# Nanobody substitutions against 14-3-3-like protein 16r

The target, 14-3-3-like protein 16r: MRICKDIANTELAPTHPIRLGLALNFSVFHYEILNSPDRACNLAKQAFDEAIAELDTLGEESYKDSTLIMQLLRDNLTLWTSDMQDDNSEEIKEAAPKPDNE

The starting nanobody (both chains are numbered sequentially): DVQLVESGGGLVQAGGSLRLSCAASGFSISDYIMYWGRQAPGKGREWVSGIAGRGPTTAYASSVKGRFTISRDNAKNTLYLQMNNLKPEDTALYYCVKNKIRLLGGIVLFHEFDYWGQGTQVTVSS

Co-folded model of the target and the binder:
């Protein structure tokens, strides 16, 4: 997964549906499997922000796919950030895993 | 066999509303990203709106945002497009599309091609 993501990042524009899709999948893997919500949010935010910065790279054929995947990244980020805010504001949890830094 | 059957088109005056339906068979719309597309006379196909098969994620072309609402009923395997404040430039053949991108368990999987229905005509008179 990381090697495929690295190849996509060097060969494809930030707005390409495959690059966005791999970034989404990698962020979900961090959130759901690795229990690394900070890393998941950072991966999703980075992919979204890179795509926003280069919207002029959107191809006509890719536009519909890229737009929806970008919205998926945004919706996940909103949901995950709300969950982290609730945890941070509501209680101190025992044995909470340390989030990885970017 | 994959089938997409659009309905609900018709003739409506500018400012009016229509609700399009797309009955899907041969697959579950909950497993895919679904789109509405359209083709105006003498023009190419234009993407209108998309929706994830699960969860709340939707997206819209700038020309229809705020006026159109995409939705789905996964139990009926049916996709909808509510079109409000219609304009003459919305006149087009509207297509339901099974996207080449499958959404499964919060992740995306890529397939080879989109599948388009036959379309339903929307005509907006000025």
């Amino acid at each position: 997964m990381r090697i495929c993501k690295d190849i996509a990042n060097t060969e494809l524009a930030p707005t390409h549906p495959i690059r966005l899709g791999l970034a989404l999948n990698f962020s979900v893997f961090h959130y759901e499997i690795l229990n690394s919500p900070d890393r998941a949010c950072n991966l999703a935010k980075q992919a979204f922000d890179e795509a926003i910065a280069e919207l002029d790279t959107l191809g006509e054929e890719s536009y519909k796919d890229s737009t929806l995947i970008m919205q998926l990244l945004r919706d996940n980020l909103t949901l995950w950030t709300s969950d982290m805010q609730d945890d941070n504001s509501e209680e101190i949890k025992e044995a909470a895993p340390k989030p990885d830094n970017e | 066999d994959v089938q997409l059957v659009e309905s609900g088109g018709g003739l409506v005056q500018a400012g009016g509303s229509l609700r399009l339906s797309c009955a899907a068979s041969g697959f579950s719309i909950s497993d895919y990203i679904m789109y509405w597309g359209r083709q105006a006379p003498g023009k190419g196909r234009e993407w209108v709106s998309g929706i994830a098969g699960r969860g709340p994620t939707t997206a819209y072309a700038s020309s229809v945002k705020g006026r159109f609402t995409i939705s789905r009923d996964n139990a009926k395997n049916t996709l909808y497009l509510q079109m409000n404040n219609l304009k003459p430039e919305d006149t087009a053949l509207y297509y339901c599309v099974k996207n080449k991108i499958r959404l499964l368990g919060g992740i995306v999987l890529f397939h080879e091609f989109d599948y388009w229905g036959q379309g339903t005509q929307v005509t907006v008179s000025s």

Every structure and binding outcome here is computed rather than measured.

## CDR1, CDR2 and CDR3 against the target helices

Problem: Does the nanobody bind worse after changing CDR1 tyrosine 35 to tryptophan?

Solution: No, predicted binding is about the same. Tyr35 hydrogen-bonds to target Asp65 and the Lys64 and Asp65 backbone, and rests against Lys64 and Leu68. Tryptophan keeps only the Lys64 packing, and binder Asp114 loses its salt bridge to that lysine, at little apparent cost. The start remains the parent sequence, which only an improved mutant replaces.

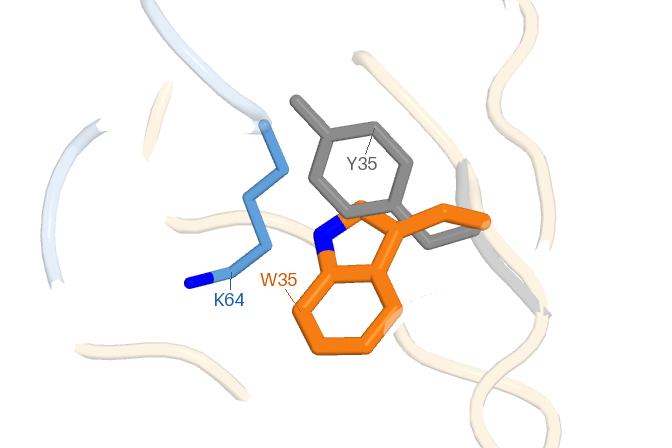
Tyrosine 35 (gray, old) to tryptophan (orange, new), with target Lys64 (blue). Throughout, dashed lines are the polar contacts of just the one model drawn; some don't hold up in repeat predictions, and the text doesn't count them.

Problem: How is binding affected by changing CDR2 threonine 57 to leucine and CDR3 isoleucine 107 to arginine?

Solution: Negatively, the prediction says. Thr57 lies against target Gln71 and Leu72 and hydrogen-bonds to Asp75, while Ile107 meets target Asn25 and Val28. The mutant cannot be placed reliably, and neither substitution can be blamed alone.

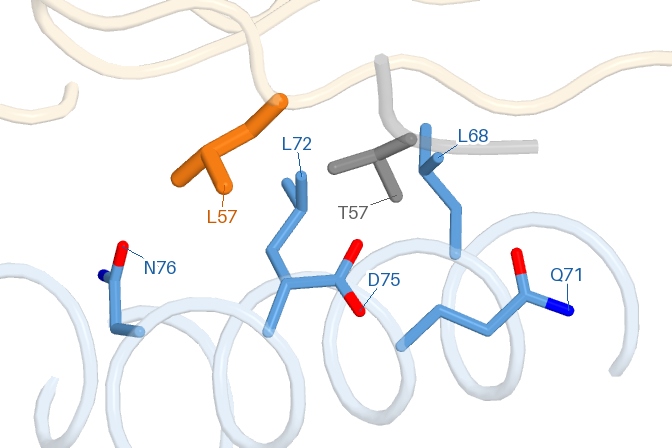
Threonine 57 to leucine, with target Gln71, Leu72 and Asp75.

Problem: What would you expect from isoleucine 107 to serine?

Solution: Expect weaker binding, likely. The mutant's pose is uncertain, but small, polar serine probably cannot cover target Asn25 and Val28 as isoleucine does.

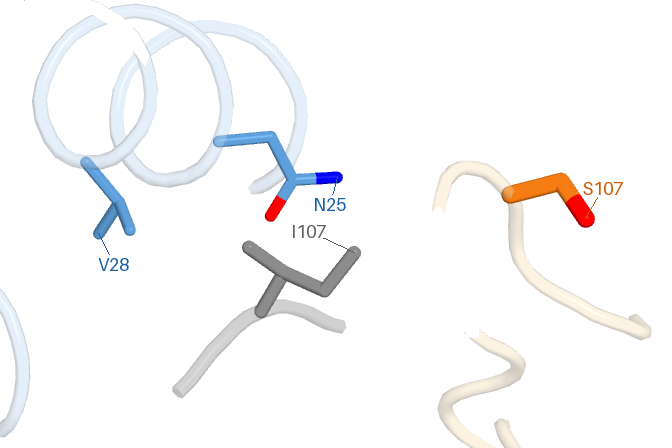
Isoleucine 107 to serine, overlaid on the earlier pose, with target Asn25 and Val28.

Problem: Is binding worse than the parent sequence's after tyrosine 35 to lysine?

Solution: Yes, it is predicted to be worse. No dependable structure emerges, but a positive charge where tyrosine meets target Lys64 may be repelled, despite neighbouring Asp65.

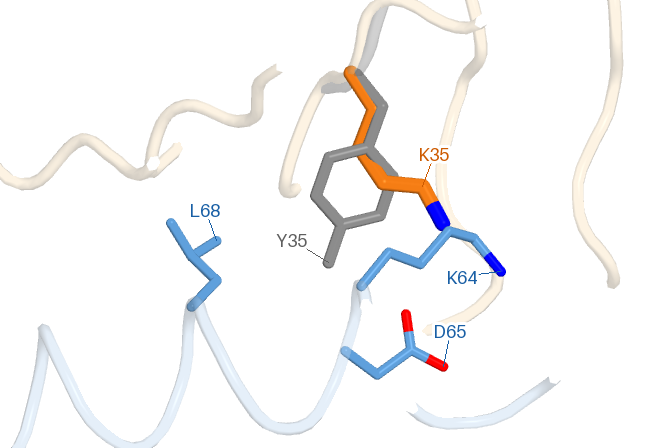
Tyrosine 35 to lysine, overlaid on the earlier pose, with target Lys64, Asp65 and Leu68.

Problem: How is binding affected by tyrosine 35 to serine?

Solution: It isn't, really, as modelled. Serine makes no consistent contact with the target, so tyrosine's hydrogen bonds and packing appear dispensable. This suggests that lysine introduces a penalty of its own.

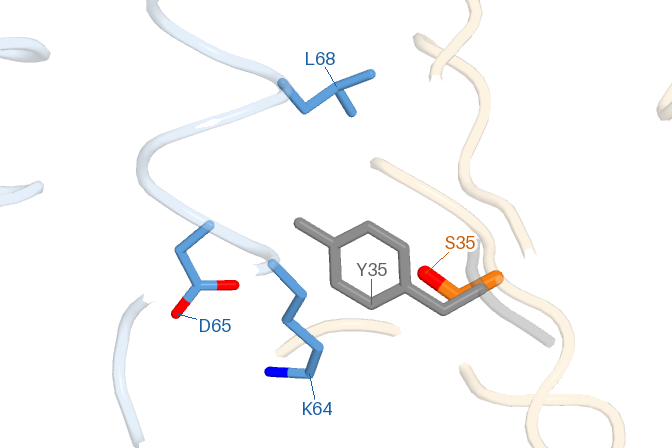
Tyrosine 35 to serine, with target Lys64, Asp65 and Leu68.

Problem: What would you expect from CDR3 glycine 106 to isoleucine?

Solution: Expect weaker binding, probably. Glycine only grazes target Leu24 and Val28. The mutant's placement is unclear, but a side chain that branches next to the backbone may suit this loop poorly.

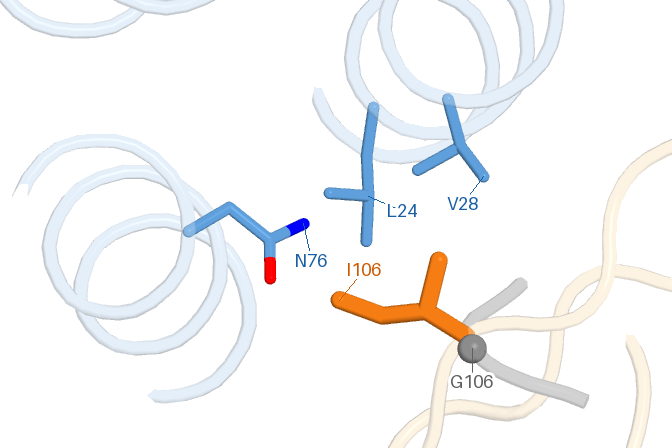
Glycine 106 to isoleucine, with target Leu24, Val28 and Asn76.

Problem: Does the nanobody bind worse with glycine 106 to histidine plus isoleucine 107 to tyrosine?

Solution: No, it is predicted to bind better. His106 settles against target Val28, and Tyr107 keeps target Asn25 and Val28 while reaching Phe29. Binder Phe110 also gains target Ile69. Aromatic rings plausibly cover this largely hydrophobic patch more fully, though this mutant cannot separate their contributions. It becomes the parent sequence.

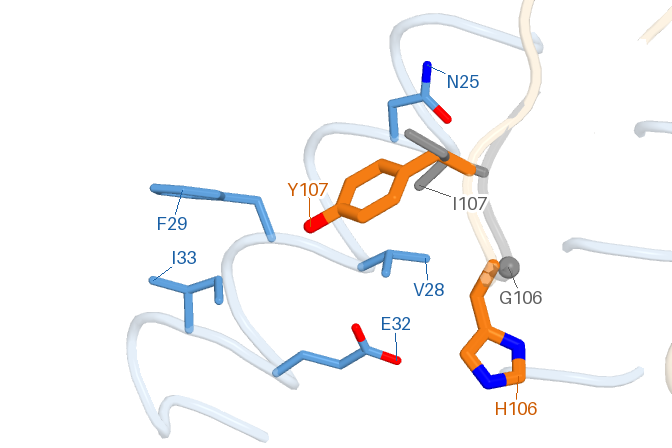
Glycine 106 to histidine and isoleucine 107 to tyrosine, with target Asn25, Val28, Phe29 and Glu32.

Problem: How does CDR3 phenylalanine 110 to histidine affect binding?

Solution: Very negatively, by prediction. Phe110 nestles among target Pro17, Ile18, Gly21 and Ile69. The mutant has no trustworthy pose, but a smaller, more polar ring probably matches this nonpolar surface badly.

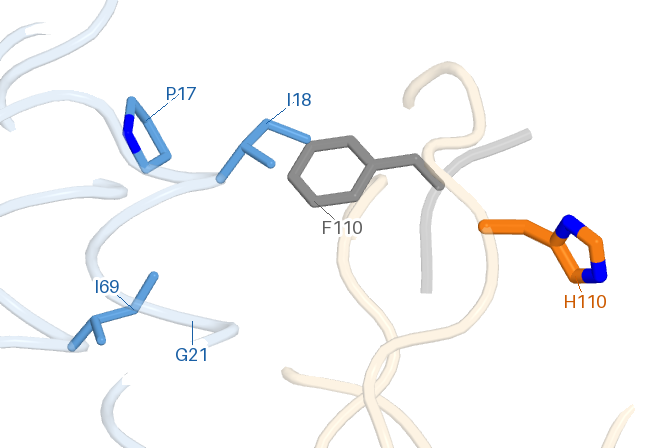
Phenylalanine 110 to histidine, with target Pro17, Ile18, Gly21 and Ile69.

## Around CDR2 and target Leu68 to Asp75

Problem: What would you expect from CDR2 glycine 50 to arginine?

Solution: Expect weaker binding, likely. Gly50 just brushes target Leu68. Arginine's contacts are unresolved, but a long, charged side chain may crowd that leucine.

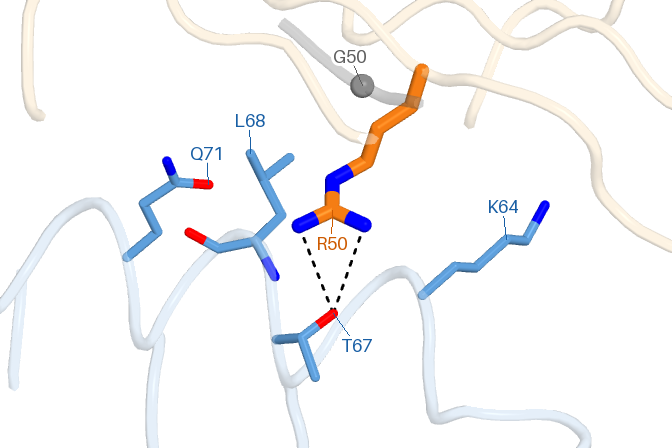
Glycine 50 to arginine, with target Lys64, Thr67, Leu68 and Gln71.

Problem: Is binding worse after threonine 57 to isoleucine together with CDR3 valine 108 to alanine?

Solution: Yes, predicted binding is far worse. Val108 sits against target Gly21 and Leu24, and its backbone hydrogen-bonds to Asn25. Alanine offers less packing surface, while isoleucine lacks threonine's hydroxyl for bonding to target Asp75. Either could matter, and no reliable structure distinguishes them.

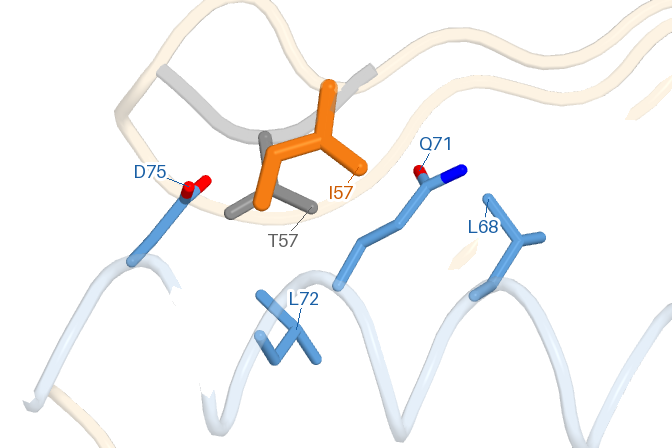
Threonine 57 to isoleucine, with target Gln71, Leu72 and Asp75.

Problem: How is binding affected by threonine 57 to methionine alone?

Solution: Negatively, as computed. Methionine's position is uncertain, but its side chain cannot donate a hydrogen bond to target Asp75 and may be too long beside Gln71 and Leu72.

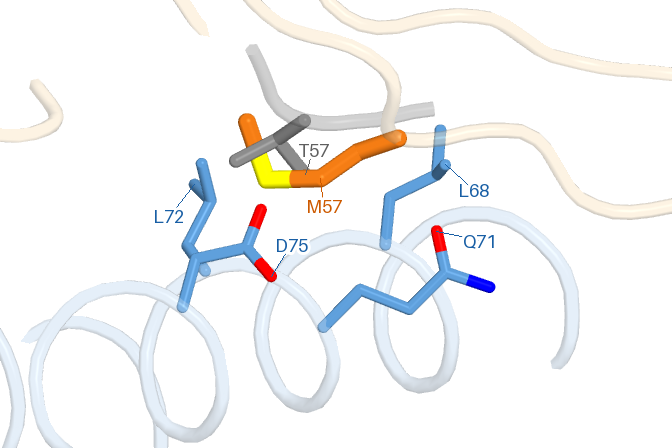
Threonine 57 to methionine, with target Gln71, Leu72 and Asp75.

Problem: What would you expect from CDR2 proline 56 to isoleucine?

Solution: Expect much weaker binding. Pro56 hardly reaches target Asp75 and the mutant's pose is unsettled, so contacts do not explain the loss. Proline's rigid ring may hold the loop in shape.

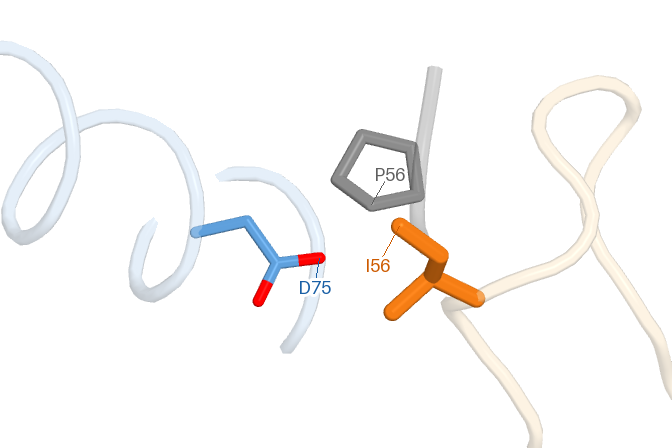
Proline 56 to isoleucine, with target Asp75.

Problem: Does the nanobody bind worse with CDR1 isoleucine 33 to leucine and threonine 57 to valine?

Solution: Yes, modelled binding is worse. Ile33 leans on target Leu68, and leucine could alter that fit. Valine keeps threonine's shape but offers no hydroxyl to target Asp75. The mutant's contacts are uncertain, and the two effects cannot be separated.

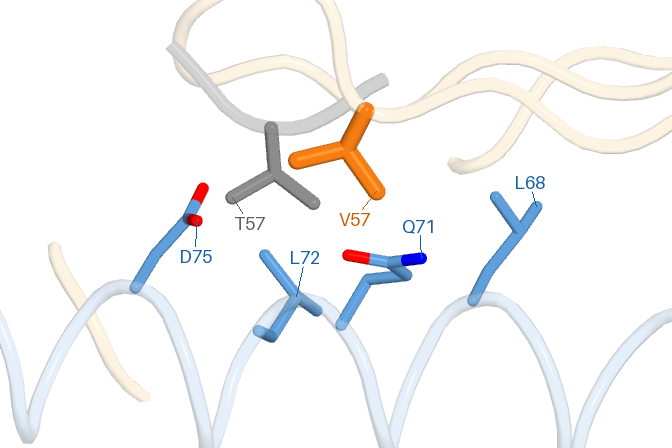
Threonine 57 to valine, with target Leu68, Gln71, Leu72 and Asp75.

## Charged and nonpolar surfaces around CDR3

Problem: How does CDR3 aspartate 114 to glutamate affect binding?

Solution: Positively, in the prediction. Both residues form a salt bridge with target Lys64, although glutamate also approaches the like-charged Asp65. Binder Trp47 gains packing against target Thr67, and binder Thr57 against target Leu68. The longer side chain may preserve the bridge while letting the nanobody sit more snugly. Glu114 joins the parent sequence.

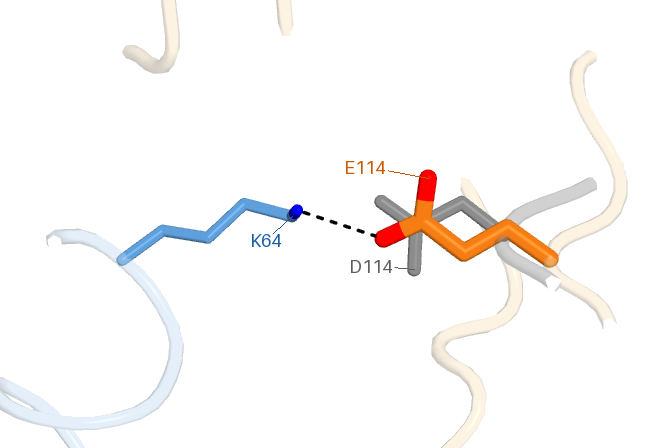
Aspartate 114 to glutamate, with target Lys64.

Problem: What would you expect from reverting histidine 106 to glycine?

Solution: Expect roughly unchanged binding. Packing against target Val28 gives way to glancing contact with Leu24 and Val28. Binder Thr57 loses target Leu68, and binder Ile101 and Phe110 lose target Ile69. Since this costs little, Tyr107 probably supplies most of the earlier pair's benefit. The parent sequence keeps His106.

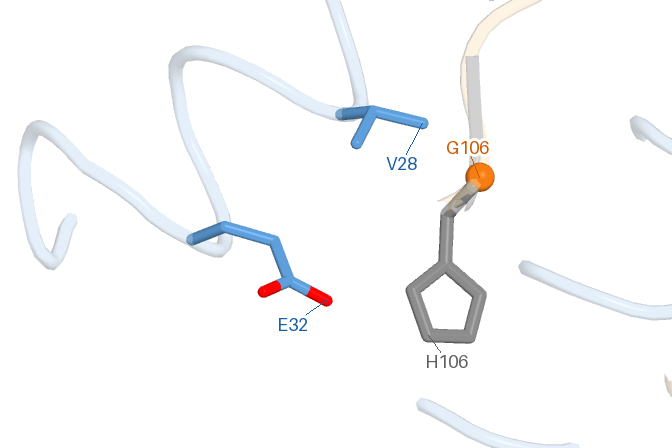
Histidine 106 to glycine, with target Val28 and Glu32.

Problem: Is binding worse after glycine 50 to tyrosine plus phenylalanine 110 to valine?

Solution: Yes, it is computed to be far worse. Tyrosine may crowd target Leu68, and valine may be too short to span Pro17, Ile18 and Ile69 as phenylalanine does. No credible pose results, and neither substitution is tested alone.

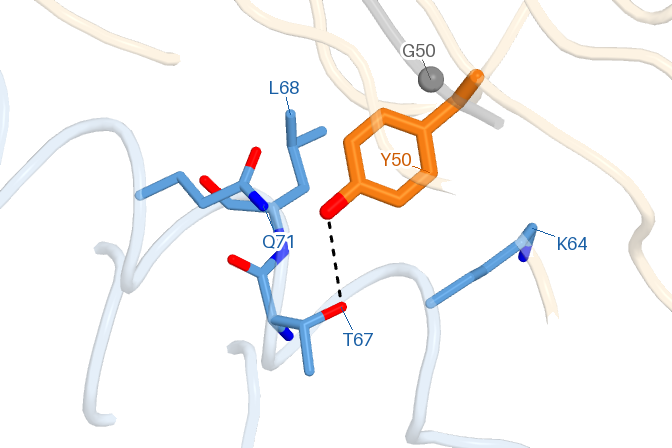
Glycine 50 to tyrosine, with target Lys64, Thr67, Leu68 and Gln71.

Problem: How is binding affected by tyrosine 35 to phenylalanine with phenylalanine 110 to histidine?

Solution: Very negatively, as modelled. Position 35 loses its hydroxyl, which can bond to target Lys64 and Asp65, and position 110 turns polar beside target Pro17, Ile18 and Ile69. The new contacts are unknown, but His110 alone causes a large loss in an earlier parent sequence and could suffice here.

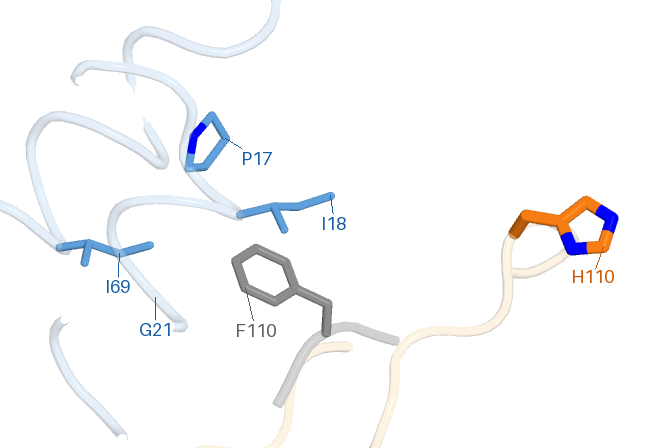
Phenylalanine 110 to histidine, overlaid on the earlier pose, with target Pro17, Ile18, Gly21 and Ile69.

Problem: What would you expect from CDR3 asparagine 99 to serine?

Solution: Expect much stronger binding, probably. Asn99 hydrogen-bonds to target Asp65, which serine scarcely reaches. Packing against target Leu68 is regained by binder Tyr35 and lost by binder Thr57, and binder Lys100 loses its salt bridge to target Asp65. These contacts do not explain the gain, though a smaller residue may relieve crowding. Ser99 is carried forward.

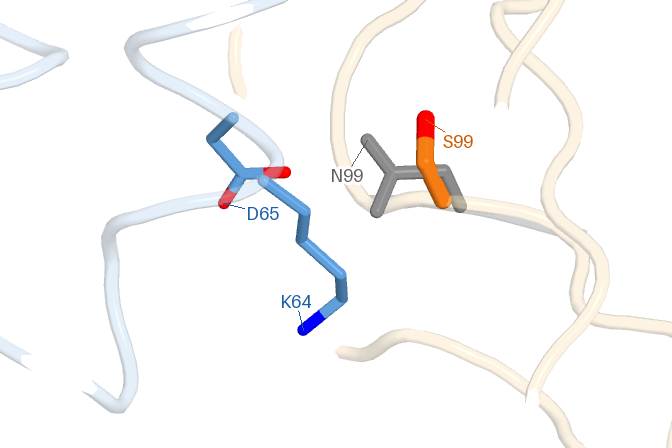
Asparagine 99 to serine, with target Lys64 and Asp65.

## The whole interface

The best design overall: DVQLVESGGGLVQAGGSLRLSCAASGFSISDYIMYWGRQAPGKGREWVSGIAGRGPTTAYASSVKGRFTISRDNAKNTLYLQMNNLKPEDTALYYCVKSKIRLLGHYVLFHEFEYWGQGTQVTVSS

It combines asparagine 99 to serine, glycine 106 to histidine, isoleucine 107 to tyrosine and aspartate 114 to glutamate. It is predicted to bind far better than the start, with a confidently modelled interface.

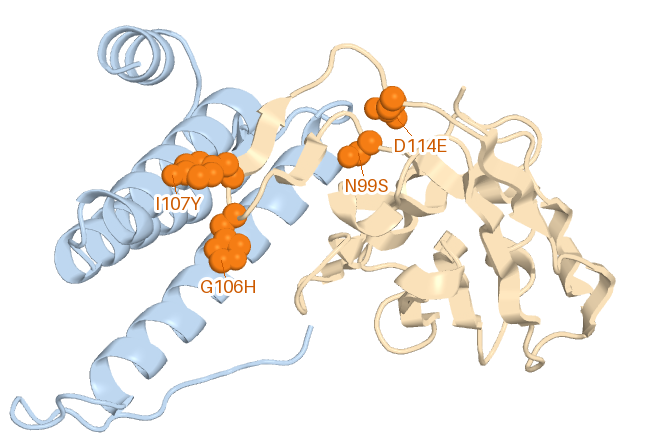
The final complex, with the target pale blue, the binder pale orange and the substituted side chains as orange spheres.

The predictions favor a CDR3 that covers the target's nonpolar surfaces. That means a hydrophobic ring, Phe110, against target Pro17, Ile18, Gly21 and Ile69, and another aromatic, Tyr107, against target Asn25, Val28 and Phe29. Binder Val108 packs between them. Binder His106 hydrogen-bonds to target Glu32 in the final model, though glycine serves about as well in the preceding design.

Along the target stretch from Tyr63 to Asp75, they favor binder Glu114 as the acidic partner of Lys64, a small serine at binder position 99 beside Asp65, and binder Thr57 as a compact hydrogen-bond donor to Asp75, with Pro56 retained next to it. Binder Ile33 and framework Trp47 add packing, while binder position 35 tolerates tyrosine, tryptophan or serine.

In the binder, the predictions argue against lysine at 35, arginine at 50, isoleucine at 56 or 106, serine at 107 and histidine at 110. They also disfavor methionine at 57, and probably other nonpolar replacements there, although those appear only in paired substitutions.